Engineer: The target is a Rieske (2Fe-2S) domain protein from Jonesia: MSLVLDTPLLSETATVCRVSDLEPGWGVAALLDWGSVALFRTVTGEVFAVDHRCACCGASVVARGIVGDRLVAGVRVPTVACPLHKHVFRLDTGECLTGAPAALPTVTVSVDGDDITIHRPSSV

The starting minibinder is: QYFYGYNMTLEQKKAEMEELKGHFKSKKAMEDFFSWMIDVDRGLSKKDKEEAKKYMYKIIAQQ

The predicted pose of the binder on its target:
Amino acid sequence: MSLVLDTPLLSETATVCRVSDLEPGWGVAALLDWGSVALFRTVTGEVFAVDHRCACCGASVVARGIVGDRLVAGVRVPTVACPLHKHVFRLDTGECLTGAPAALPTVTVSVDGDDITIHRPSSV
Amino acid sequence: QYFYGYNMTLEQKKAEMEELKGHFKSKKAMEDFFSWMIDVDRGLSKKDKEEAKKYMYKIIAQQ
Repeated sequence: MSLVLDTPLLSETATVCRVSDLEPGWGVAALLDWGSVALFRTVTGEVFAVDHRCACCGASVVARGIVGDRLVAGVRVPTVACPLHKHVFRLDTGECLTGAPAALPTVTVSVDGDDITIHRPSSV
Repeated sequence: QYFYGYNMTLEQKKAEMEELKGHFKSKKAMEDFFSWMIDVDRGLSKKDKEEAKKYMYKIIAQQ
């Protein structure tokens, strides 16, 4: 029988807070054993999770970003702007809307009742 | 796992500044961002915000 549990493993999921703990338009950061994740709640109650490191400069600042929205093909999509270099990223896809070559990685988040659970991406 | 944005400790704020200090092109850019970051946080008392700004200037002097 294998003793797999002798070595610490990275968490596959982490329940980090409740939706009611988030203020719409303000980001918070979750520091996990595999990385840092920025969480946002929109005014319509949607929850998004993205890498806390800015795709443009690598700084762990995305949770301090400026939340907004943009019309993309007639659909209003929520966005965050990096507070250092002002590049704007879609929160749903991570696509940069301001011409930066890299997307902001999105992170899978699930909501069960009011509990927010972050799922470790396969890349880490 | 640790969660910040609300009710952060002074020590957590210092650690955040230490992590970010290498990402600024100038002392002025660092001062502007850290001062804003400290001023807008809701979790630090006025005394702790003053201590965080003292720590900010210590970091800036070391650059």

Analyst: All structures and outcomes here are computed predictions, not measurements.

Engineer: Is changing the binder's phenylalanine 3 to methionine and aspartate 41 to tryptophan a predicted downgrade from this starting template?

Analyst: Yes, a downgrade. In the template, Phe3 sits on a strand against the target's Cys17, Val28 and Ala30, while loop residue Asp41 has no lasting contact. The variant cannot be placed reliably, so the cause is unclear.

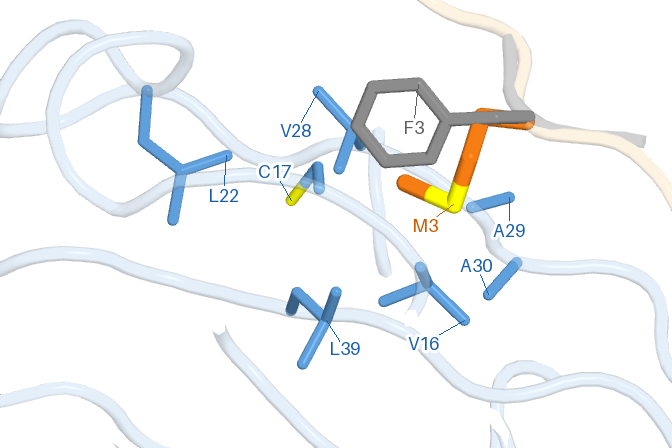
Phenylalanine 3 to methionine near the target's Cys17, Val28 and Ala30, with the old side chain gray, the new orange and target residues blue. Here and below, any dashes link polar atoms that lie close in one sampled model; the text goes by what most predictions agree on, which may be fewer bonds.

Engineer: With phenylalanine 3 to leucine and histidine 23 to leucine, should the binder hold more or less avidly?

Analyst: Far less avidly, by prediction. The binder's His23, in a loop, rests on the target's Ala59. Both substitutions remove a flat ring from the interface, but without a dependable pose neither can be singled out.

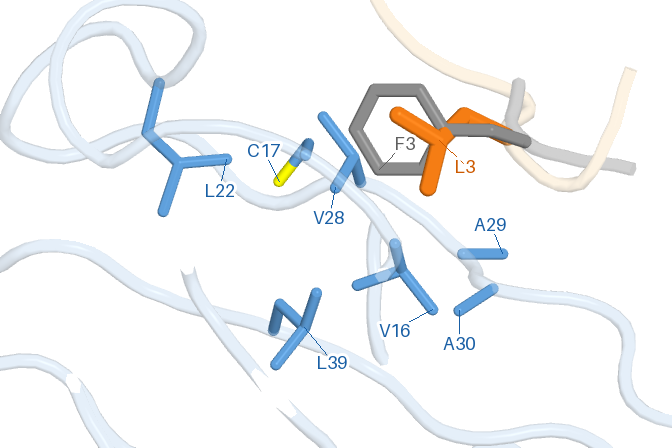
Phenylalanine 3 to leucine beside the target's Cys17, Val28 and Ala30.

Engineer: Do tyrosine 2 to phenylalanine and phenylalanine 3 to isoleucine impair binding?

Analyst: No, predicted binding is about intact, and the template stays. Phe2 keeps the backbone hydrogen bond and packing with the target's Leu31. Ile3, whose branched shape suits strands, trades the target's Cys17 for Val16 and retains Val28 and Ala30. The binder's Tyr6 loses its hydrogen bond to the target's Glu23 backbone.

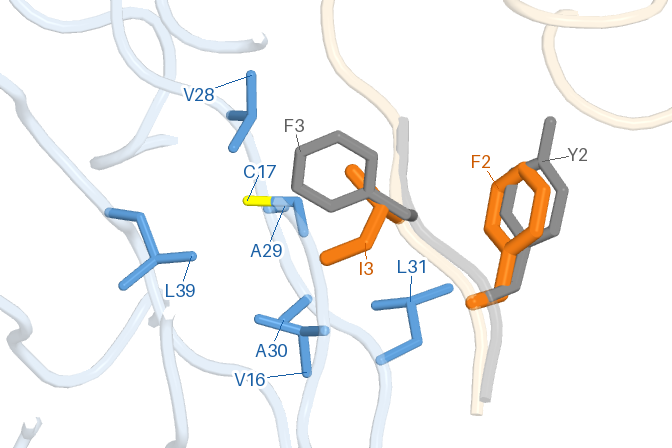
Tyrosine 2 to phenylalanine and phenylalanine 3 to isoleucine along the target's Val16, Val28, Ala30 and Leu31.

Engineer: Does tyrosine 2 to phenylalanine with lysine 28 to glutamate reduce affinity?

Analyst: No, computed affinity seems steady, so the template stands. Phe2 keeps its backbone bond to the target's Leu31 but not the packing, and position 28, on the binder's second helix, stays out of contact. Binder Phe3 leaves target Val28, and Tyr6 again loses its bond, apparently at little cost.

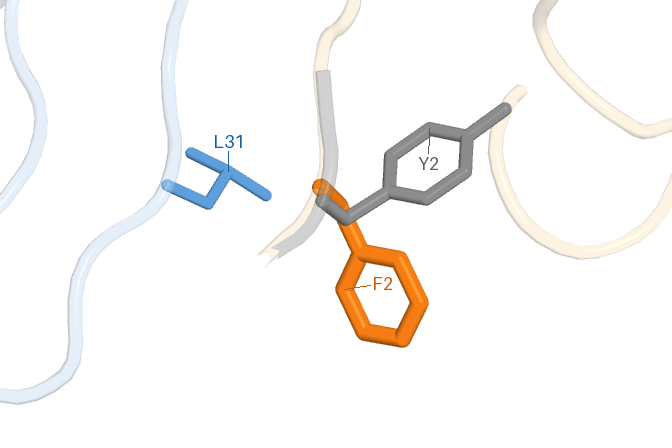
Tyrosine 2 to phenylalanine next to the target's Leu31.

Engineer: Do lysine 13 to arginine, glutamate 19 to lysine and aspartate 41 to threonine weaken or strengthen the association?

Analyst: They weaken it greatly in the prediction, leaving no trustworthy pose. On the template's first helix, Lys13 lies near the target's like-charged Arg64, and Glu19 hydrogen-bonds to its Ser60. Making the binder more positive may be unhelpful here.

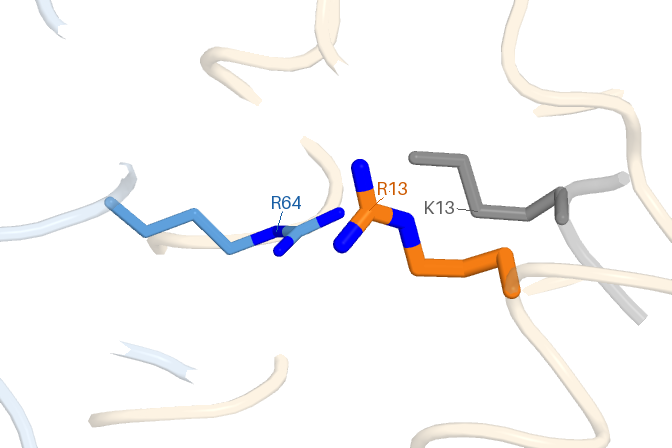
Lysine 13 to arginine near the target's Arg64.

Engineer: Would phenylalanine 33 to tyrosine with methionine 37 to proline count as a downgrade?

Analyst: Yes, a large predicted one, with the placement uncertain. From the second helix, Phe33 touches the target's Arg64, Pro83 and Leu84, and Met37 also meets Arg64. Proline could disrupt that helix, or the added hydroxyl could fit poorly against nonpolar neighbours.

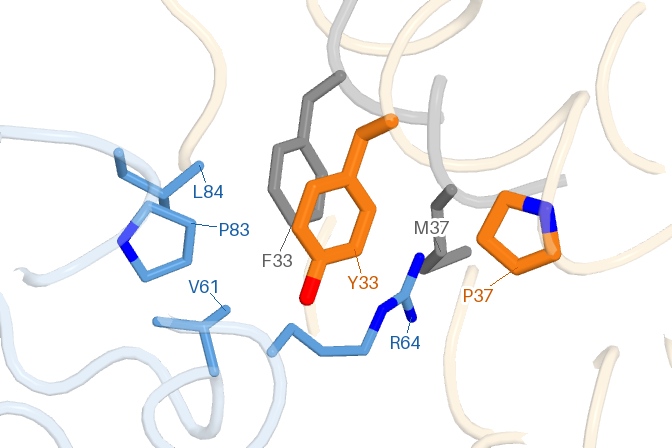
Phenylalanine 33 to tyrosine and methionine 37 to proline by the target's Arg64, Pro83 and Leu84.

Engineer: Is binding more or less avid with glutamate 16 to tyrosine and histidine 23 to tyrosine?

Analyst: Less avid, as modelled. Glu16, on the first helix, forms a salt bridge with the target's Arg64 that tyrosine cannot reproduce. That is a plausible cost, but no reliable pose shows what either tyrosine does.

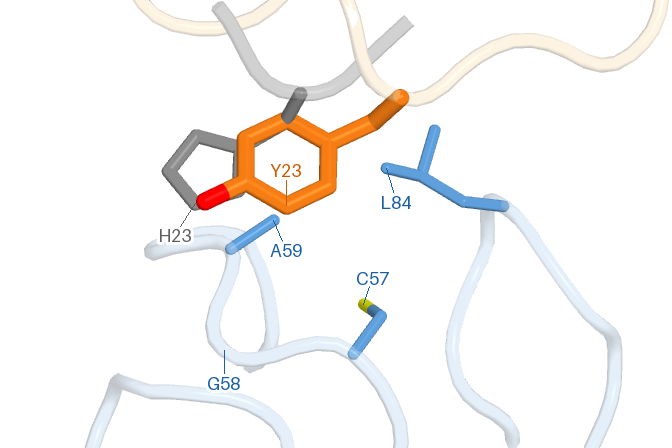
Histidine 23 to tyrosine near the target's Gly58, Ala59 and Leu84.

Engineer: Do phenylalanine 3 to isoleucine, tyrosine 4 to phenylalanine and lysine 13 to alanine impair binding?

Analyst: No, predicted binding improves, and this design becomes the template. Ile3 again reaches the target's Val16. Phe4 preserves the backbone bond to target Ala29 and the packing on Ala29 and Leu31, though binder Leu20 leaves target Ser60. Ala13 removes the positive charge near Arg64. Relieved repulsion is an attractive explanation, but it is not isolated.

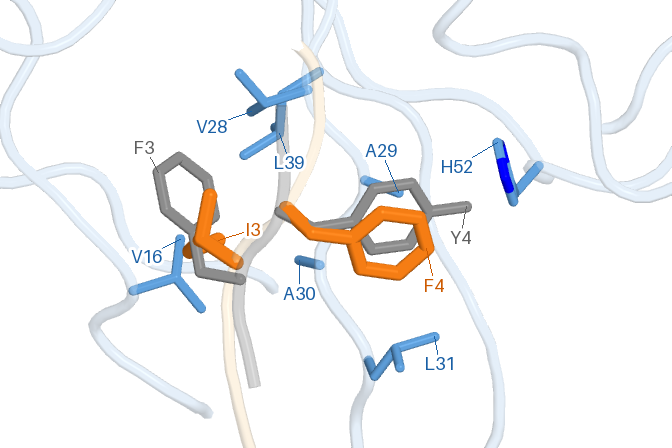
Phenylalanine 3 to isoleucine and tyrosine 4 to phenylalanine against the target's Val16, Ala29, Ala30 and Leu31.

Engineer: Do phenylalanine 4 to isoleucine, glycine 5 to proline and leucine 20 to isoleucine reduce affinity?

Analyst: Yes, predicted affinity decreases. Ile4 keeps its backbone bond but no longer nestles against the target's Ala29. Just past the strand, Gly5 has a backbone hydrogen bond to target Arg64, which Pro5 loses while only grazing target Val28. Ile20 still meets target Val61, so the losses at 4 and 5 look likelier causes.

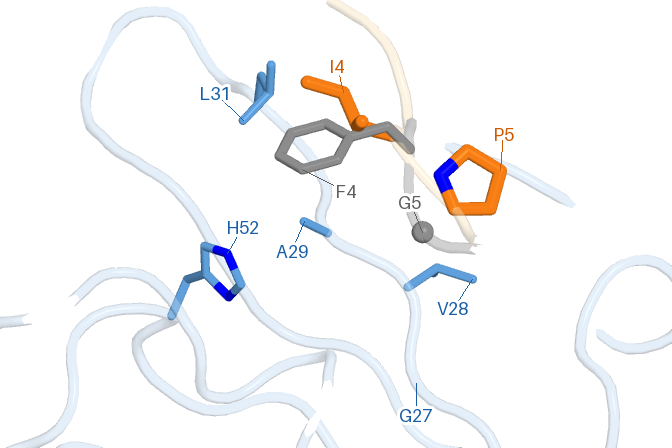
Phenylalanine 4 to isoleucine and glycine 5 to proline beside the target's Val28, Ala29 and Leu31.

Engineer: Do isoleucine 3 to phenylalanine, asparagine 7 to glycine and valine 40 to glutamate weaken or strengthen the association?

Analyst: They are predicted to weaken it. Phe3 swaps the target's Val16 for Cys17 and Ala29, and position 7 makes no steady contact either way. Glu40, on the second helix, gives up valine's nonpolar contact with target Trp26. The binder's Gly5 and Phe33 also lose Arg64, so several losses may contribute.

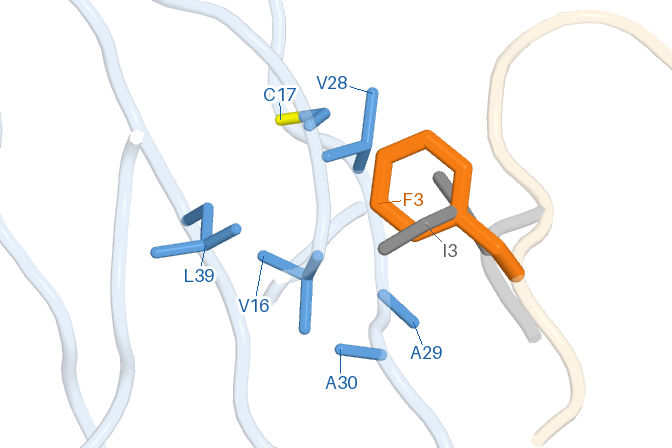
Isoleucine 3 to phenylalanine among the target's Val16, Cys17, Val28, Ala29 and Ala30.

Engineer: Is a design with phenylalanine 4 to lysine, tyrosine 6 to threonine and glutamate 19 to methionine a downgrade?

Analyst: Yes, a predicted downgrade. Lys4 retains the backbone bond but sheds the ring's packing on the target's Ala29 and Leu31. Thr6 keeps target Trp26 while losing Val28 and a bond to the Asp21 backbone. Met19 settles against target Ser60, apparently without compensating.

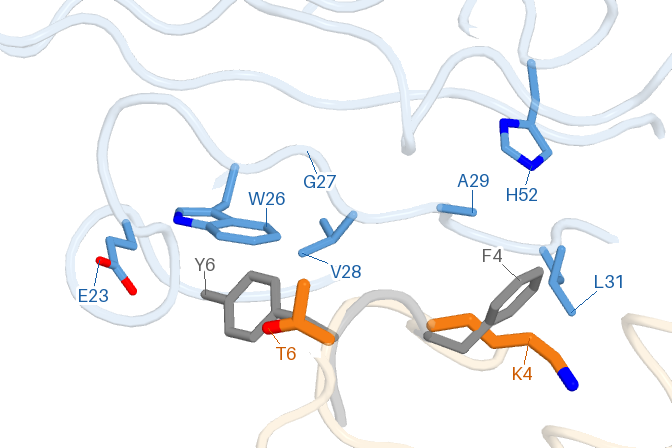
Phenylalanine 4 to lysine and tyrosine 6 to threonine near the target's Trp26, Val28, Ala29 and Leu31.

Engineer: With phenylalanine 4 to tyrosine and lysine 25 to aspartate, is binding more or less avid?

Analyst: More avid in the prediction, and both substitutions enter the template. Tyr4 makes the same contacts as phenylalanine. Asp25, in a loop where lysine had no steady partner, hydrogen-bonds to the target's His85, and binder Leu20 regains Ser60. The new bond may help, though the substitutions are not separated.

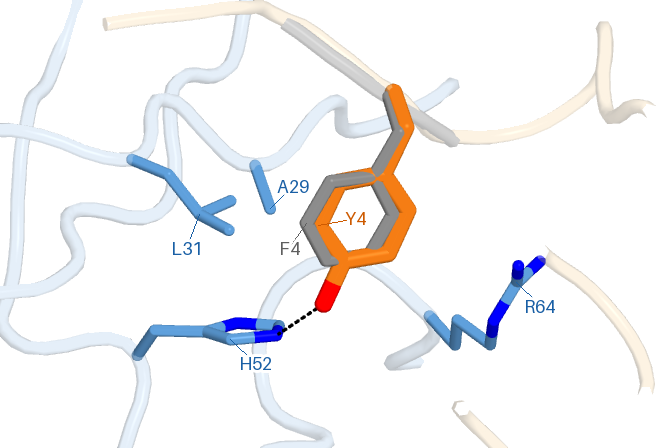
Phenylalanine 4 to tyrosine by the target's Ala29, Leu31, His52 and Arg64.

Engineer: Do tyrosine 6 to lysine, methionine 8 to phenylalanine and arginine 42 to leucine impair binding?

Analyst: Yes, predicted binding is badly impaired. Lys6 leaves the target's Trp26 and only skims Asp21, while position 8 merely brushes Arg64 either way. Leu42 cannot make the loop arginine's salt bridge with target Glu23. Binder Gly5, Leu20 and Asp25 lose contacts too, suggesting a wider disturbance.

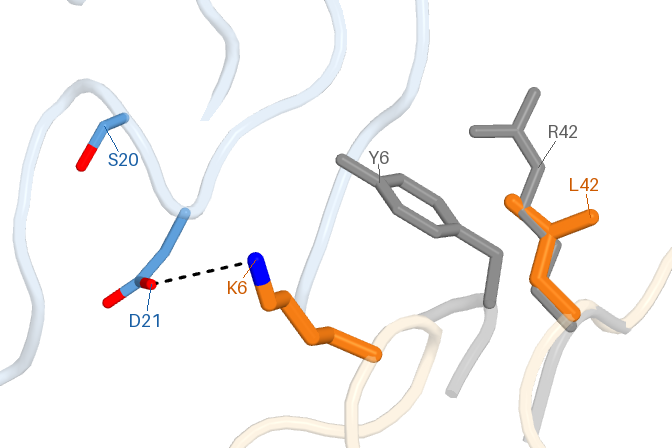
Tyrosine 6 to lysine and arginine 42 to leucine, with the target's Ser20 and Asp21 drawn and the old binder laid onto the new pose.

Engineer: Do glutamate 16 to isoleucine and leucine 20 to serine reduce affinity?

Analyst: Yes, computed affinity falls sharply, and no credible pose emerges. Isoleucine cannot pair with the target's Arg64 as glutamate does, and small, polar serine is a poor stand-in for leucine against target Ser60 and Val61. Either could unseat the first helix.

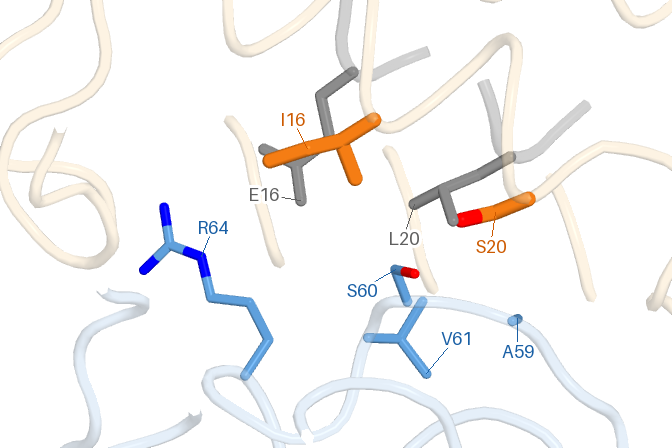
Glutamate 16 to isoleucine and leucine 20 to serine near the target's Ser60, Val61 and Arg64.

Engineer: Do glutamine 1 to tyrosine and phenylalanine 24 to tryptophan weaken or strengthen the association?

Analyst: They weaken it, as modelled. Tyr1 keeps the bond to the target's Thr15 backbone and the contact with Leu32, adding Val16. Trp24, in a loop, still meets target Leu84. However, binder Phe33 loses Leu84, and Glu16 and Trp36 stop packing against Arg64, so the larger ring may displace the helices.

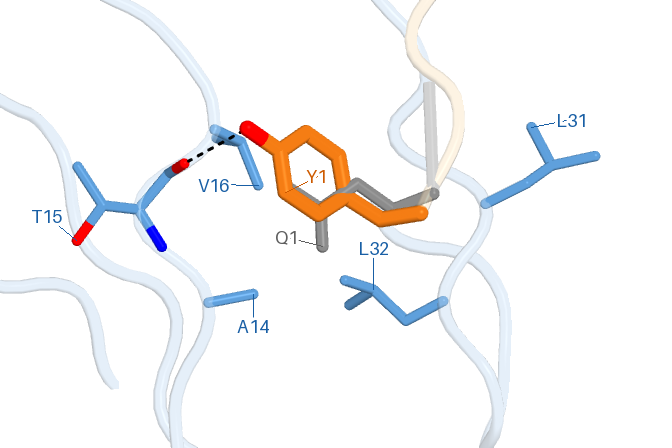
Glutamine 1 to tyrosine beside the target's Thr15, Val16 and Leu32.

Engineer: Is tyrosine 4 to lysine with arginine 42 to leucine a downgrade?

Analyst: Yes, a large predicted downgrade. Lys4 keeps its strand contacts but brings positive charge near the target's Arg64, and Leu42 again forfeits the Glu23 bridge. Binder Asp41 gains a salt bridge to Arg64, yet Gly5 and Phe33 lose that residue and Leu20 loses Ser60. Both designs carrying Leu42 fare badly, which suggests the arginine matters.

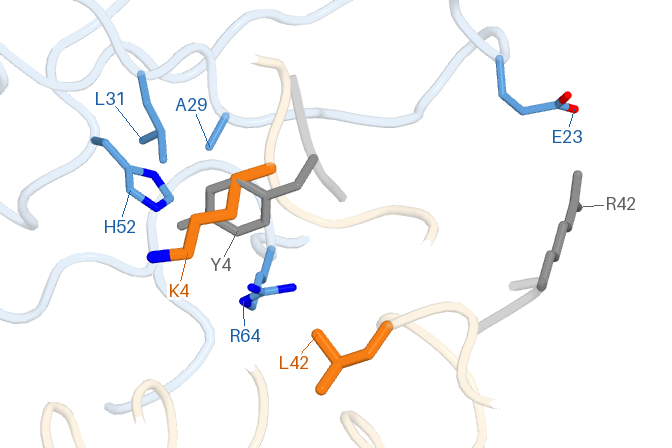
Tyrosine 4 to lysine and arginine 42 to leucine, with the target's Glu23, Ala29, Leu31 and Arg64.

Engineer: Is binding more or less avid with tyrosine 6 to asparagine and histidine 23 to phenylalanine?

Analyst: More avid by prediction, making this the template. Asn6 still touches the target's Trp26, and Phe23 extends from target Ala59 onto Gly58. A nonpolar ring may cover these small residues well. Leucine and tyrosine at 23 appear in poorer designs, but each comes with another substitution, as phenylalanine does.

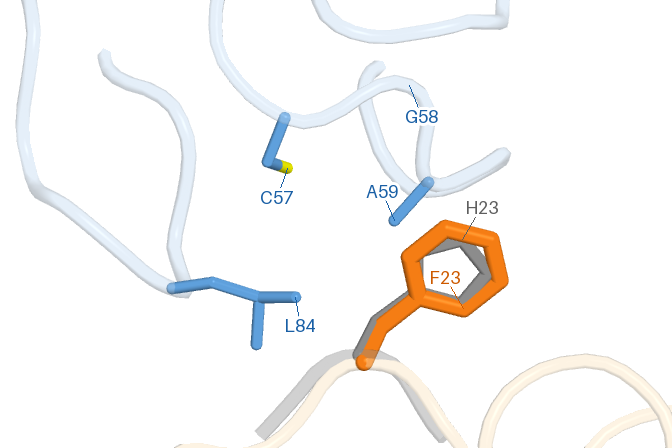
Histidine 23 to phenylalanine by the target's Gly58 and Ala59.

Engineer: Which design is best overall?

Analyst: That one, predicted to bind far better than the start, with a confidently modelled interface. It carries Ile3, Asn6, Ala13, Phe23 and Asp25: QYIYGNNMTLEQAKAEMEELKGFFDSKKAMEDFFSWMIDVDRGLSKKDKEEAKKYMYKIIAQQ

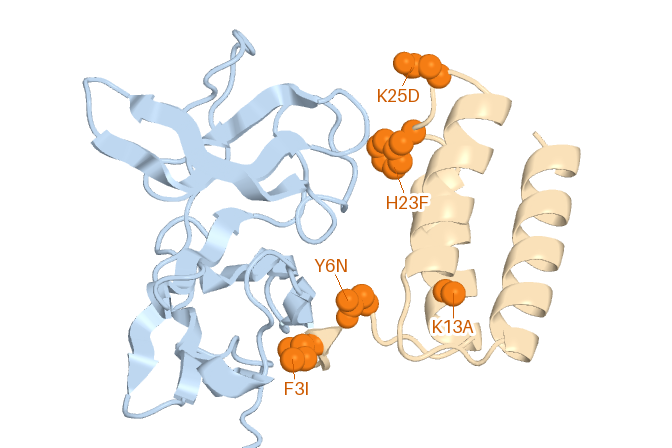
The final complex, with the target pale blue, the binder pale orange and side chains differing from the start as orange spheres.

Engineer: What does this target want from a binder?

Analyst: The predictions favor a strand whose positions 2 and 4 pair through the backbone with the target's Leu31 and Ala29. Isoleucine or phenylalanine fits at 3, and an aromatic ring at 4, where the final tyrosine also hydrogen-bonds to target His52.

Around the target's Arg64, they favor binder Gly5 for its backbone bond, Glu16 for its charge, Phe33, Trp36 and Met37 for packing, and an uncharged residue at 13. Binder Leu20, Phe23, Phe24 and Val40 supply nonpolar cover for target Val61, Ala59, Leu84 and Trp26 respectively, while binder Arg42 pairs with target Glu23. Asp25 is less certain, since its bond to His85 is absent from the final model.

They disfavor positive charge near Arg64, proline at 5 or 37, tryptophan at 24 and loss of either salt bridge, though all these lessons are inferred from combined substitutions.